Nanobody binding to putative ferric-chelate reductase 1 from Folsomia candida

The target, putative ferric-chelate reductase 1: MRNRVVCLLIIVMNSGNRVHFADSFSVSVPATRSVCKSMKPGHDQYKPQASSSSPGNVTTDITQVRGGETVDVTIYARNGEKFKGFYIQARDEKGAPIGTFNENTYVKTHSCGGIKSNAAHHVNSEDKTKVQVSWTAPANYNGRVQILATIVQRFNTYWTGIKANAISVVG

The starting nanobody: QVQLQESGGGLVQPGGSLRLSCAASGTIASVYNSGWYRQAPGKERELVASILAFGFTRYAESVEGRFTISRDNVKNTLYLQMNSLKPEDTAMYYCRDYDSGSWGQGTQVTVSS

Predicted starting complex, target first:
């Protein structure tokens, strides 16, 4: 029975416009402990794909920044690929999400652990090849920061643990 | 320990509409990862629609374009808007929370002239 439901997402991929009313998202990605820790798009019944098969990457414009300054973070698809969803955190050396993402037309944020706007995510499930968002380093922080991303192509097809080069935050 | 309660079922004529609700309660109540299922007499329970934490949805082919799943994360309530109902949609409708694995008690939808 479950195998037959996969066909509906294929229809969504084929039309592109088909998901508009199914994508009436009221809806923020929830800042639950599970989502914030795992960065997974849903239930454990769907396992992530092998990282080596990721359709895209995450990069930054610079790798050294002062506290309070911004870094441009880009999630992009490899040639010929597309993705429908994404989720980004910047994590300190202890694995805690830090800093602040700025919302824009293509990016919403939520607050993991009660710290405002420390995770960024998609606003819709339209096909995407590139999304950019700025990240502001915490004031008075000294240390290395790891940008982590999840890329989602469909409800059962996603990649976690996609990393940019580490960012050194000085002062 | 999540408890789910469906409502909104009933008797409706073909072509009509119903809106089902599923309210979640309990210590860690949520509907972020959840779905609607249905079971007609003598048949296996089948997926109707689901919505995952990142907002991705899927629908059974038989309801695509007619039914819409949605959620209100503040009220912990899952919805199913059912339009253009057909006799074949007659079934007991259940909600499921994927995080807990819990099922609701069900609400009957009967589509007949």
């Amino acid at each position: 029975m479950r195998n037959r439901v996969v066909c509906l997402l294929i229809i969504v991929m084929n039309s592109g416009n088909r998901v508009h009313f199914a994508d009436s998202f009221s809806v923020s990605v929830p800042a639950t402990r599970s989502v914030c820790k795992s960065m997974k798009p849903g239930h454990d019944q769907y396992k992530p794909q092998a990282s080596s098969s990721s359709p895209g990457n995450v990069t930054t414009d610079i790798t050294q920044v002062r506290g309070g300054e911004t870094v441009d973070v880009t999630i992009y698809a490899r040639n010929g690929e597309k993705f429908k969803g994404f989720y980004i955190q910047a994590r300190d050396e202890k694995g805690a999400p830090i800093g602040t993402f700025n919302e824009n037309t293509y990016v919403k944020t939520h607050s993991c652990g009660g710290i405002k706007s420390n995770a960024a995510h998609h606003v819709n499930s339209e096909d995407k090849t590139k999304v950019q968002v700025s990240w502001t380093a915490p004031a008075n922080y000294n240390g290395r920061v790891q940008i982590l991303a999840t890329i989602v192509q469909r409800f059962n097809t996603y990649w976690t643990g996609i990393k940019a080069n580490a960012i050194s935050v000085v002062g | 320990q999540v408890q789910l309660q469906e409502s909104g079922g009933g008797l409706v004529q073909p072509g009509g509409s119903l809106r089902l609700s599923c309210a979640a309660s309990g210590t860690i109540a949520s509907v972020y990862n959840s779905g609607w299922y249905r079971q007609a007499p003598g048949k296996e329970r089948e997926l109707v629609a689901s919505i995952l934490a990142f907002g991705f949805t899927r629908y059974a082919e038989s309801v695509e374009g007619r039914f819409t799943i949605s959620r209100d994360n503040v009220k912990n309530t899952l919805y199913l808007q059912m339009n253009s109902l057909k006799p074949e949609d007659t079934a007991m409708y259940y909600c499921r929370d994927y995080d807990s694995g819990s099922w609701g008690q069900g609400t009957q939808v009967t589509v007949s002239s």

The site is built largely from target loops, around strand residues Tyr87, His122, Thr150 and Val152. From the nanobody's CDR2, Phe54 sits among these four and target Val29, Lys40 and Pro41, while Phe56 and Arg58 lie against target Phe155. CDR1 meets target Pro30, Thr32 and Gly42, and CDR3 reaches target His43.

All structures and binding outcomes here are computational predictions, and none has been measured. Mutations are always in the nanobody, whose residues are numbered sequentially rather than by an antibody convention.

Trial 1. Tyr32Asp in CDR1 with Gly55Val in CDR2 is predicted to bind far more weakly than the starting design. Tyr32 originally rests on target Pro30 and Thr32, and Gly55 has no consistent partner. The variant cannot be placed reliably on the target, so contacts do not show which mutation is responsible. One possibility is that a branched valine distorts the loop beside binder Phe54. The starting design remains the running best.

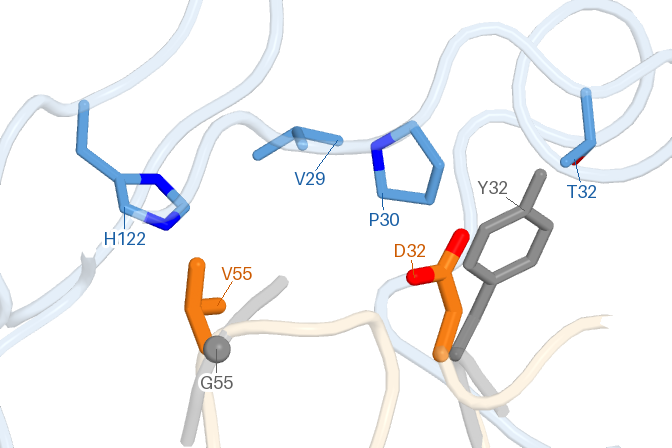
Tyr32Asp and Gly55Val overlaid on the earlier pose near target Val29, Pro30, Thr32 and His122, with old side chains gray, new ones orange and target residues blue. These views use one predicted model apiece and draw its polar contacts as dashes; only those that persist from model to model count as bonds in the text.

Trial 2. Swapping in Val31Ile in CDR1 and Leu52Asn, Phe56Leu and Arg58Asn in CDR2 gives a stronger predicted binder. The pose shifts, and position 52 leaves target Tyr46 for Pro41 and Phe155, hydrogen bonding to the latter's backbone. Asn58 lacks arginine's bond to target Tyr46 but stays against Phe155. Leu56 keeps target Lys84, Val152 and Phe155, trading Gly85 and Ser125 for Arg154, while position 31 still has no regular contact. Binder Ser50 also reaches target Phe155, so the gain may come from smaller side chains gathering around that ring, although no mutation is isolated. All four carry forward.

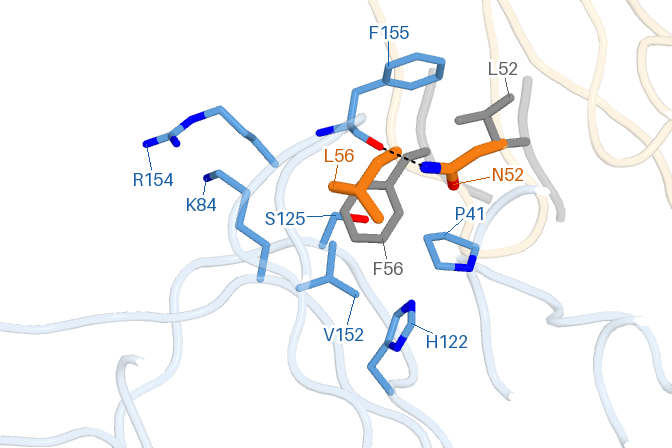
Phe56Leu and Leu52Asn with target Pro41, Lys84, Val152, Arg154 and Phe155.

Trial 3. The variant with Tyr32Asn, Phe54Met, Gly55Lys and Tyr98Asp is computed to be a much weaker binder than the running best. It alters all three CDRs and removes the rings that meet target Pro30, the pocket around target Tyr87, and target Gln45. No dependable pose emerges. Lost aromatic packing is a plausible cause, but it cannot be separated from the lysine's effect.

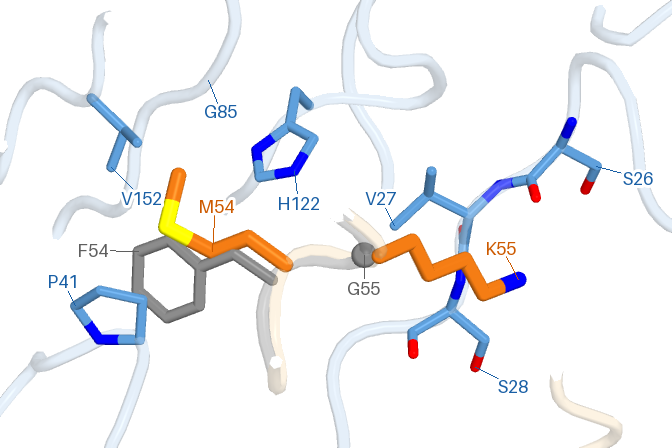
Phe54Met and Gly55Lys overlaid on the earlier pose, with target Val27, Pro41, His122 and Val152.

Trial 4. For Asn52Ser with Phe54Leu, the prediction falls far below the running best. Asn52 supplies a bond to the backbone of target Phe155, and Phe54 occupies the pocket lined by target Val29, Pro41, Tyr87 and Val152. Both replacements are smaller and may fall short of those partners, though the variant's placement is too uncertain to tell.

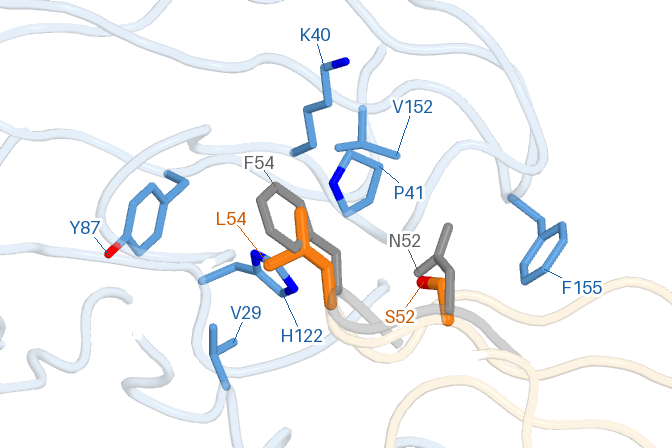
Phe54Leu and Asn52Ser with target Val29, Pro41, Tyr87, Val152 and Phe155.

Trial 5. Introducing Tyr32Asn, Ser50Gln, Phe54Tyr and Thr57Ser leaves predicted binding about the same. In a shifted pose, Tyr54 keeps phenylalanine's pocket contacts and adds a hydrogen bond to the backbone of target Met39. Asn32 retains target Pro30 but loses Thr32. Gln50 lies against target Phe155 and Ser57 grazes it, like their predecessors. The pocket appears to accept a second kind of aromatic ring, although gains and losses could be cancelling. None of these mutations is kept.

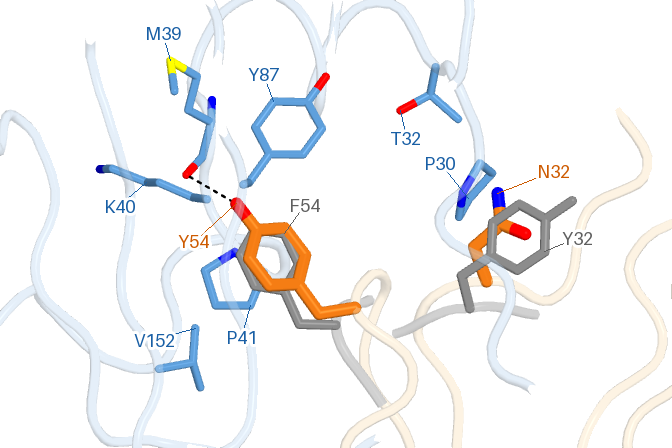
Phe54Tyr and Tyr32Asn with target Pro30, Thr32, Met39, Pro41 and Tyr87.

Trial 6. The Tyr98Lys variant is a stronger predicted binder than the running best. This CDR3 position gives up packing against target Gln45, and the lysine only brushes target Asp44 and Phe155. Elsewhere, binder Asn33 gains contact with target Gly42 and a hydrogen bond to Asp44, and binder Phe54 reaches target Met39. Asn52 loses its bond to target Phe155, and Leu56 leaves target Arg154. A positive charge near the target's aspartate, together with these adjustments, may explain the gain. Lys98 carries forward.

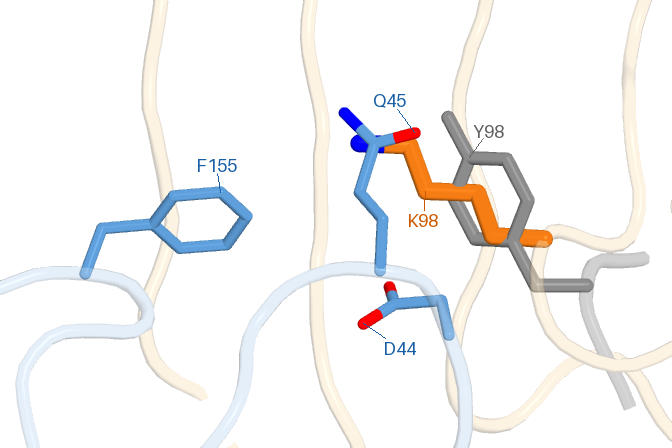
Tyr98Lys with target Asp44, Gln45 and Phe155.

Trial 7. Asn33Thr with Gly55Arg ranks far below the running best in predicted binding. Thr33 loses the bond to target Asp44 and merely skims Pro41 through His43. Arg55 does find partners, lying against target Val27 and bonding to the Val123 backbone. However, the pose moves, parting binder Phe54 from target Met39 and framework Arg71 from target Ser28. The new contacts apparently fail to repay these losses, and either mutation could be responsible.

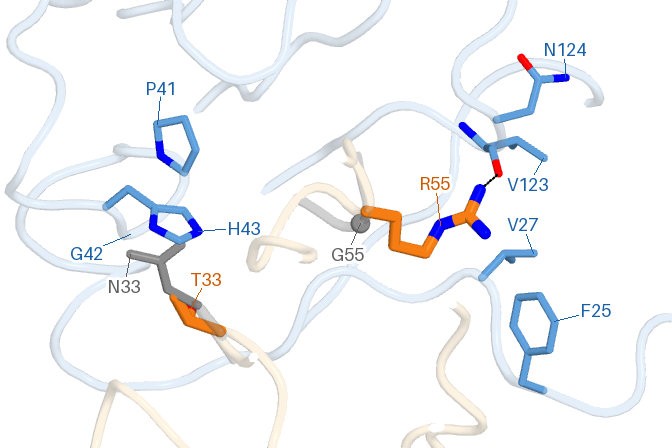
Gly55Arg and Asn33Thr with target Val27, Pro41, Gly42, His43 and Val123.

Trial 8. Swapping in Phe54Ile alone is expected to weaken binding greatly. Phe54 touches target Val29, Met39, Lys40, Pro41, Tyr87, His122, Thr150 and Val152, whereas the isoleucine variant has no credible pose. Hydrophobicity by itself seems insufficient here: a short, branched side chain probably cannot fill the space occupied by a flat ring. Losing that ring may also account for trials 3 and 4.

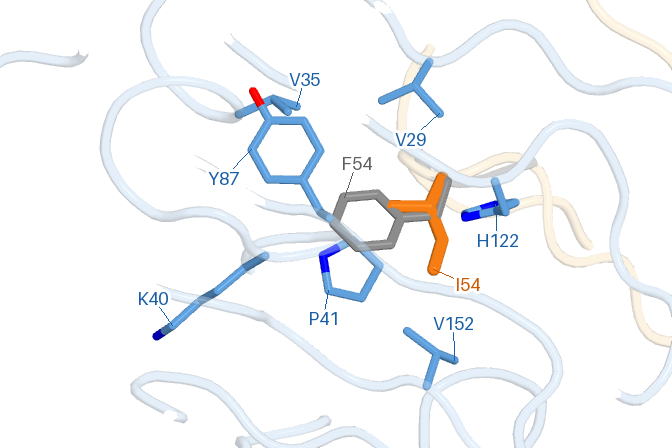
Phe54Ile overlaid on the earlier pose, with target Val29, Pro41, Tyr87, His122 and Val152.

Trial 9. The Thr57Ser and Asp99Phe variant is modelled as a much weaker binder than the running best. Asp99 in CDR3 rests on target His43 and bonds to its backbone, despite the nearby negative charge of target Asp44. Phe99 makes no lasting contact, and the pose shifts. Position 57 grazes target Phe155 either way, and serine there is tolerated in trial 5, so losing Asp99 is the likelier cause.

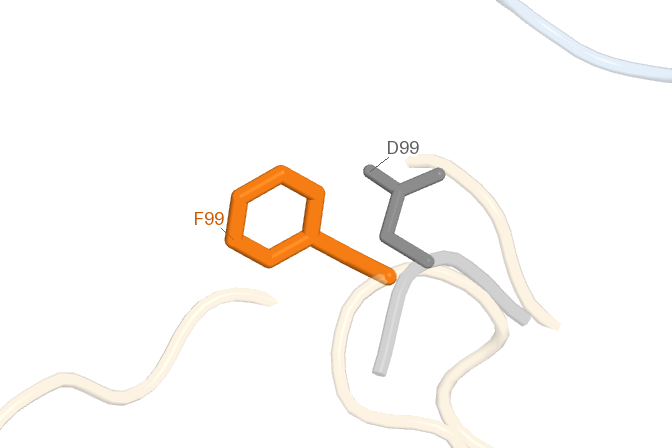
Asp99Phe with the old binder overlaid on the new pose and no target residue close enough to draw.

Trial 10. Ile51Tyr places the nanobody far below the running best in computed affinity. Both side chains at this CDR2 position scarcely reach target Phe155, so direct contacts do not explain the drop. The pose changes, however, separating binder Tyr32 from target Thr32 and binder Asn33 from target Gly42 and Asp44. The larger ring may disturb how the nanobody's own loops fit together.

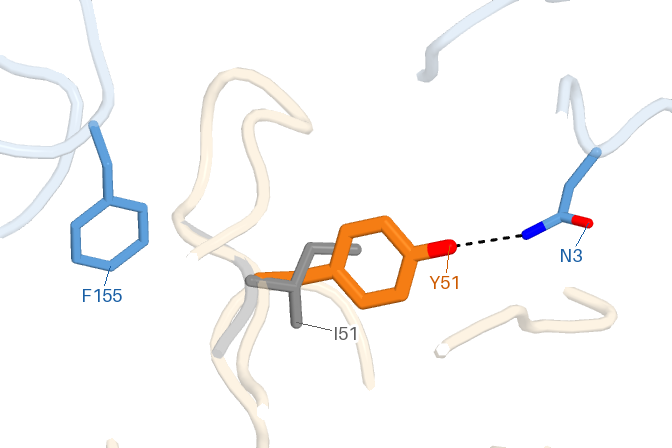
Ile51Tyr with target Asn3 and Phe155.

Trial 11. Introducing Ile31Leu, Asn33Asp, Asn58Asp and Lys98Arg leaves a far weaker predicted binder. In the altered pose, none of the four engages the target consistently. Position 33 loses target Gly42 and Asp44, position 58 loses target Phe155, and binder Asp99 loses its bond to target His43. Added negative charge near target Asp44 is a reasonable suspect, but the mutations cannot be judged separately.

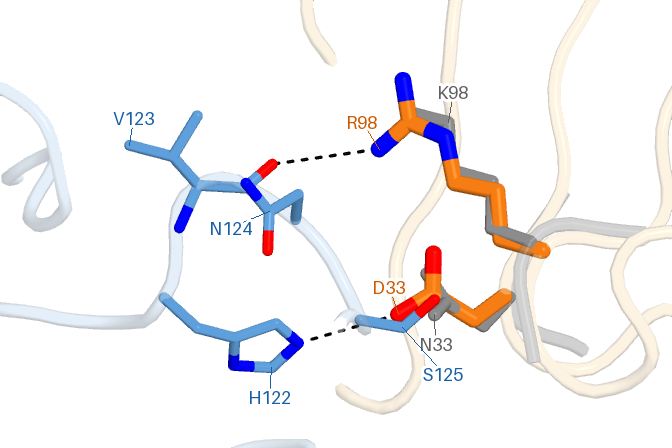
Asn33Asp and Lys98Arg with the old binder overlaid on the new pose, beside target His122, Val123, Asn124 and Ser125.

Trial 12. The variant carrying Tyr32Ser, Phe54Thr, Leu56Met and Asn58Thr is predicted to bind much more weakly than the running best. It replaces the pocket ring along with side chains that meet target Pro30, Val152 and Phe155, and it yields no trustworthy pose. Given trial 8, a small, branched threonine at 54 could be enough to explain this.

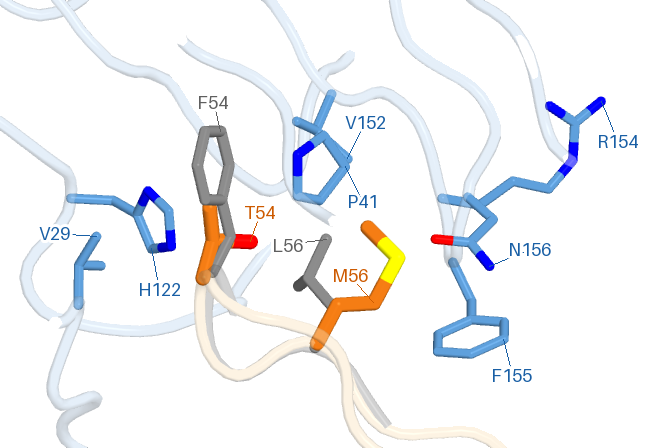
Phe54Thr and Leu56Met overlaid on the earlier pose, with target Val29, Pro41, His122, Val152 and Phe155.

Trial 13. Ile28Asp with Tyr32Asp, both in CDR1, lifts predicted binding above the running best. Asp32 stays against target Pro30 and replaces tyrosine's packing against target Thr32 with a hydrogen bond, a natural role for a carboxylate beside a hydroxyl. Binder Lys98 now forms a salt bridge with target Asp44. Position 28 has no stable contact before or after, making Asp32 the likelier contributor. This also points to Gly55Val as the problem in trial 1, though the background differs. Both mutations carry forward.

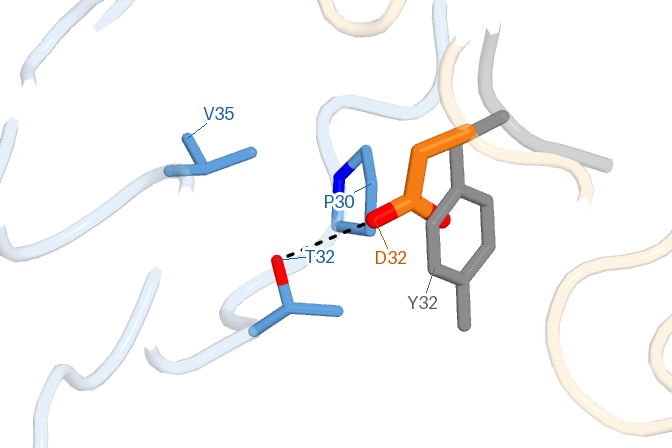
Tyr32Asp with target Pro30, Thr32 and Val35.

Trial 14. Swapping in Asn33Asp alone gives a far weaker predicted binder. Asp33 still touches target Gly42, but its hydrogen bond moves from target Asp44 to the His43 backbone. Binder Asp99 switches from that backbone to the histidine's side chain, and Lys98 loses its salt bridge. Since the shape hardly changes, the likely cause is chemical: an amide that can donate a hydrogen bond to target Asp44 becomes a carboxylate that repels it.

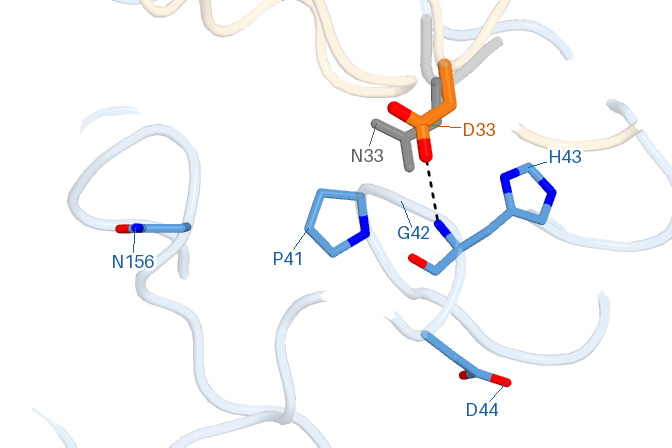
Asn33Asp with target Pro41, Gly42, His43, Asp44 and Asn156.

Trial 15. The variant with Asp32Tyr, Ala53Lys, Phe54Met and Asn58Glu is computed to be much weaker than the running best. It removes the carboxylate bonded to target Thr32, puts a long lysine where alanine hugs target Pro41, removes the pocket ring and adds charge beside target Phe155. Without a reliable pose the effects cannot be apportioned, though losing the ring again fits the outcome.

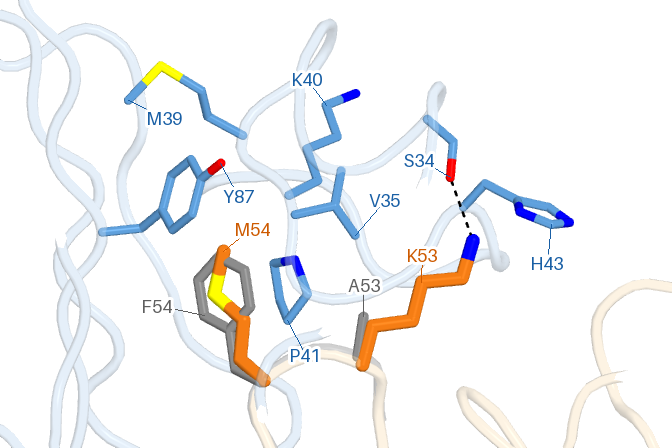
Phe54Met and Ala53Lys with target Val35, Met39, Lys40, Pro41, His43 and Tyr87.

The best design overall comes from trial 13: QVQLQESGGGLVQPGGSLRLSCAASGTDASIDNSGWYRQAPGKERELVASINAFGLTNYAESVEGRFTISRDNVKNTLYLQMNSLKPEDTAMYYCRDKDSGSWGQGTQVTVSS

It carries Ile28Asp, Val31Ile, Tyr32Asp, Leu52Asn, Phe56Leu, Arg58Asn and Tyr98Lys. Its interface is modelled with confidence, and it is predicted to bind far better than the starting nanobody.

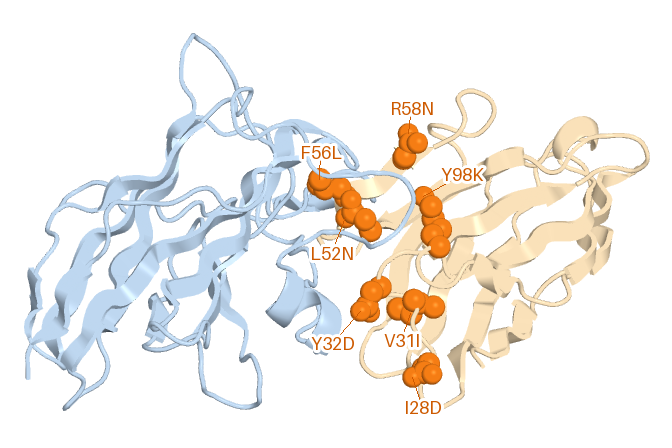
The final complex, with the target pale blue, the binder pale orange and side chains that differ from the start as orange spheres.

Above all, the predictions favor an aromatic ring at binder position 54, in the pocket around target Pro41, Tyr87, His122 and Val152. Phenylalanine serves and tyrosine appears tolerated, while every variant with a nonaromatic replacement fares far worse. Nearby, they favor the compact combination of Asn52, Leu56 and Asn58 around target Phe155. They also support keeping binder Ile51 and, less certainly, Ala53 and Gly55, which change only alongside other residues.

At the polar edge, the favored arrangement is a neutral donor, Asn33, and a positive Lys98 facing target Asp44, with binder Asp99 holding the backbone of target His43. Negative charge needs careful placement: aspartate appears to suit binder position 32, beside target Thr32, but is best avoided at position 33, where it faces the target's own aspartate.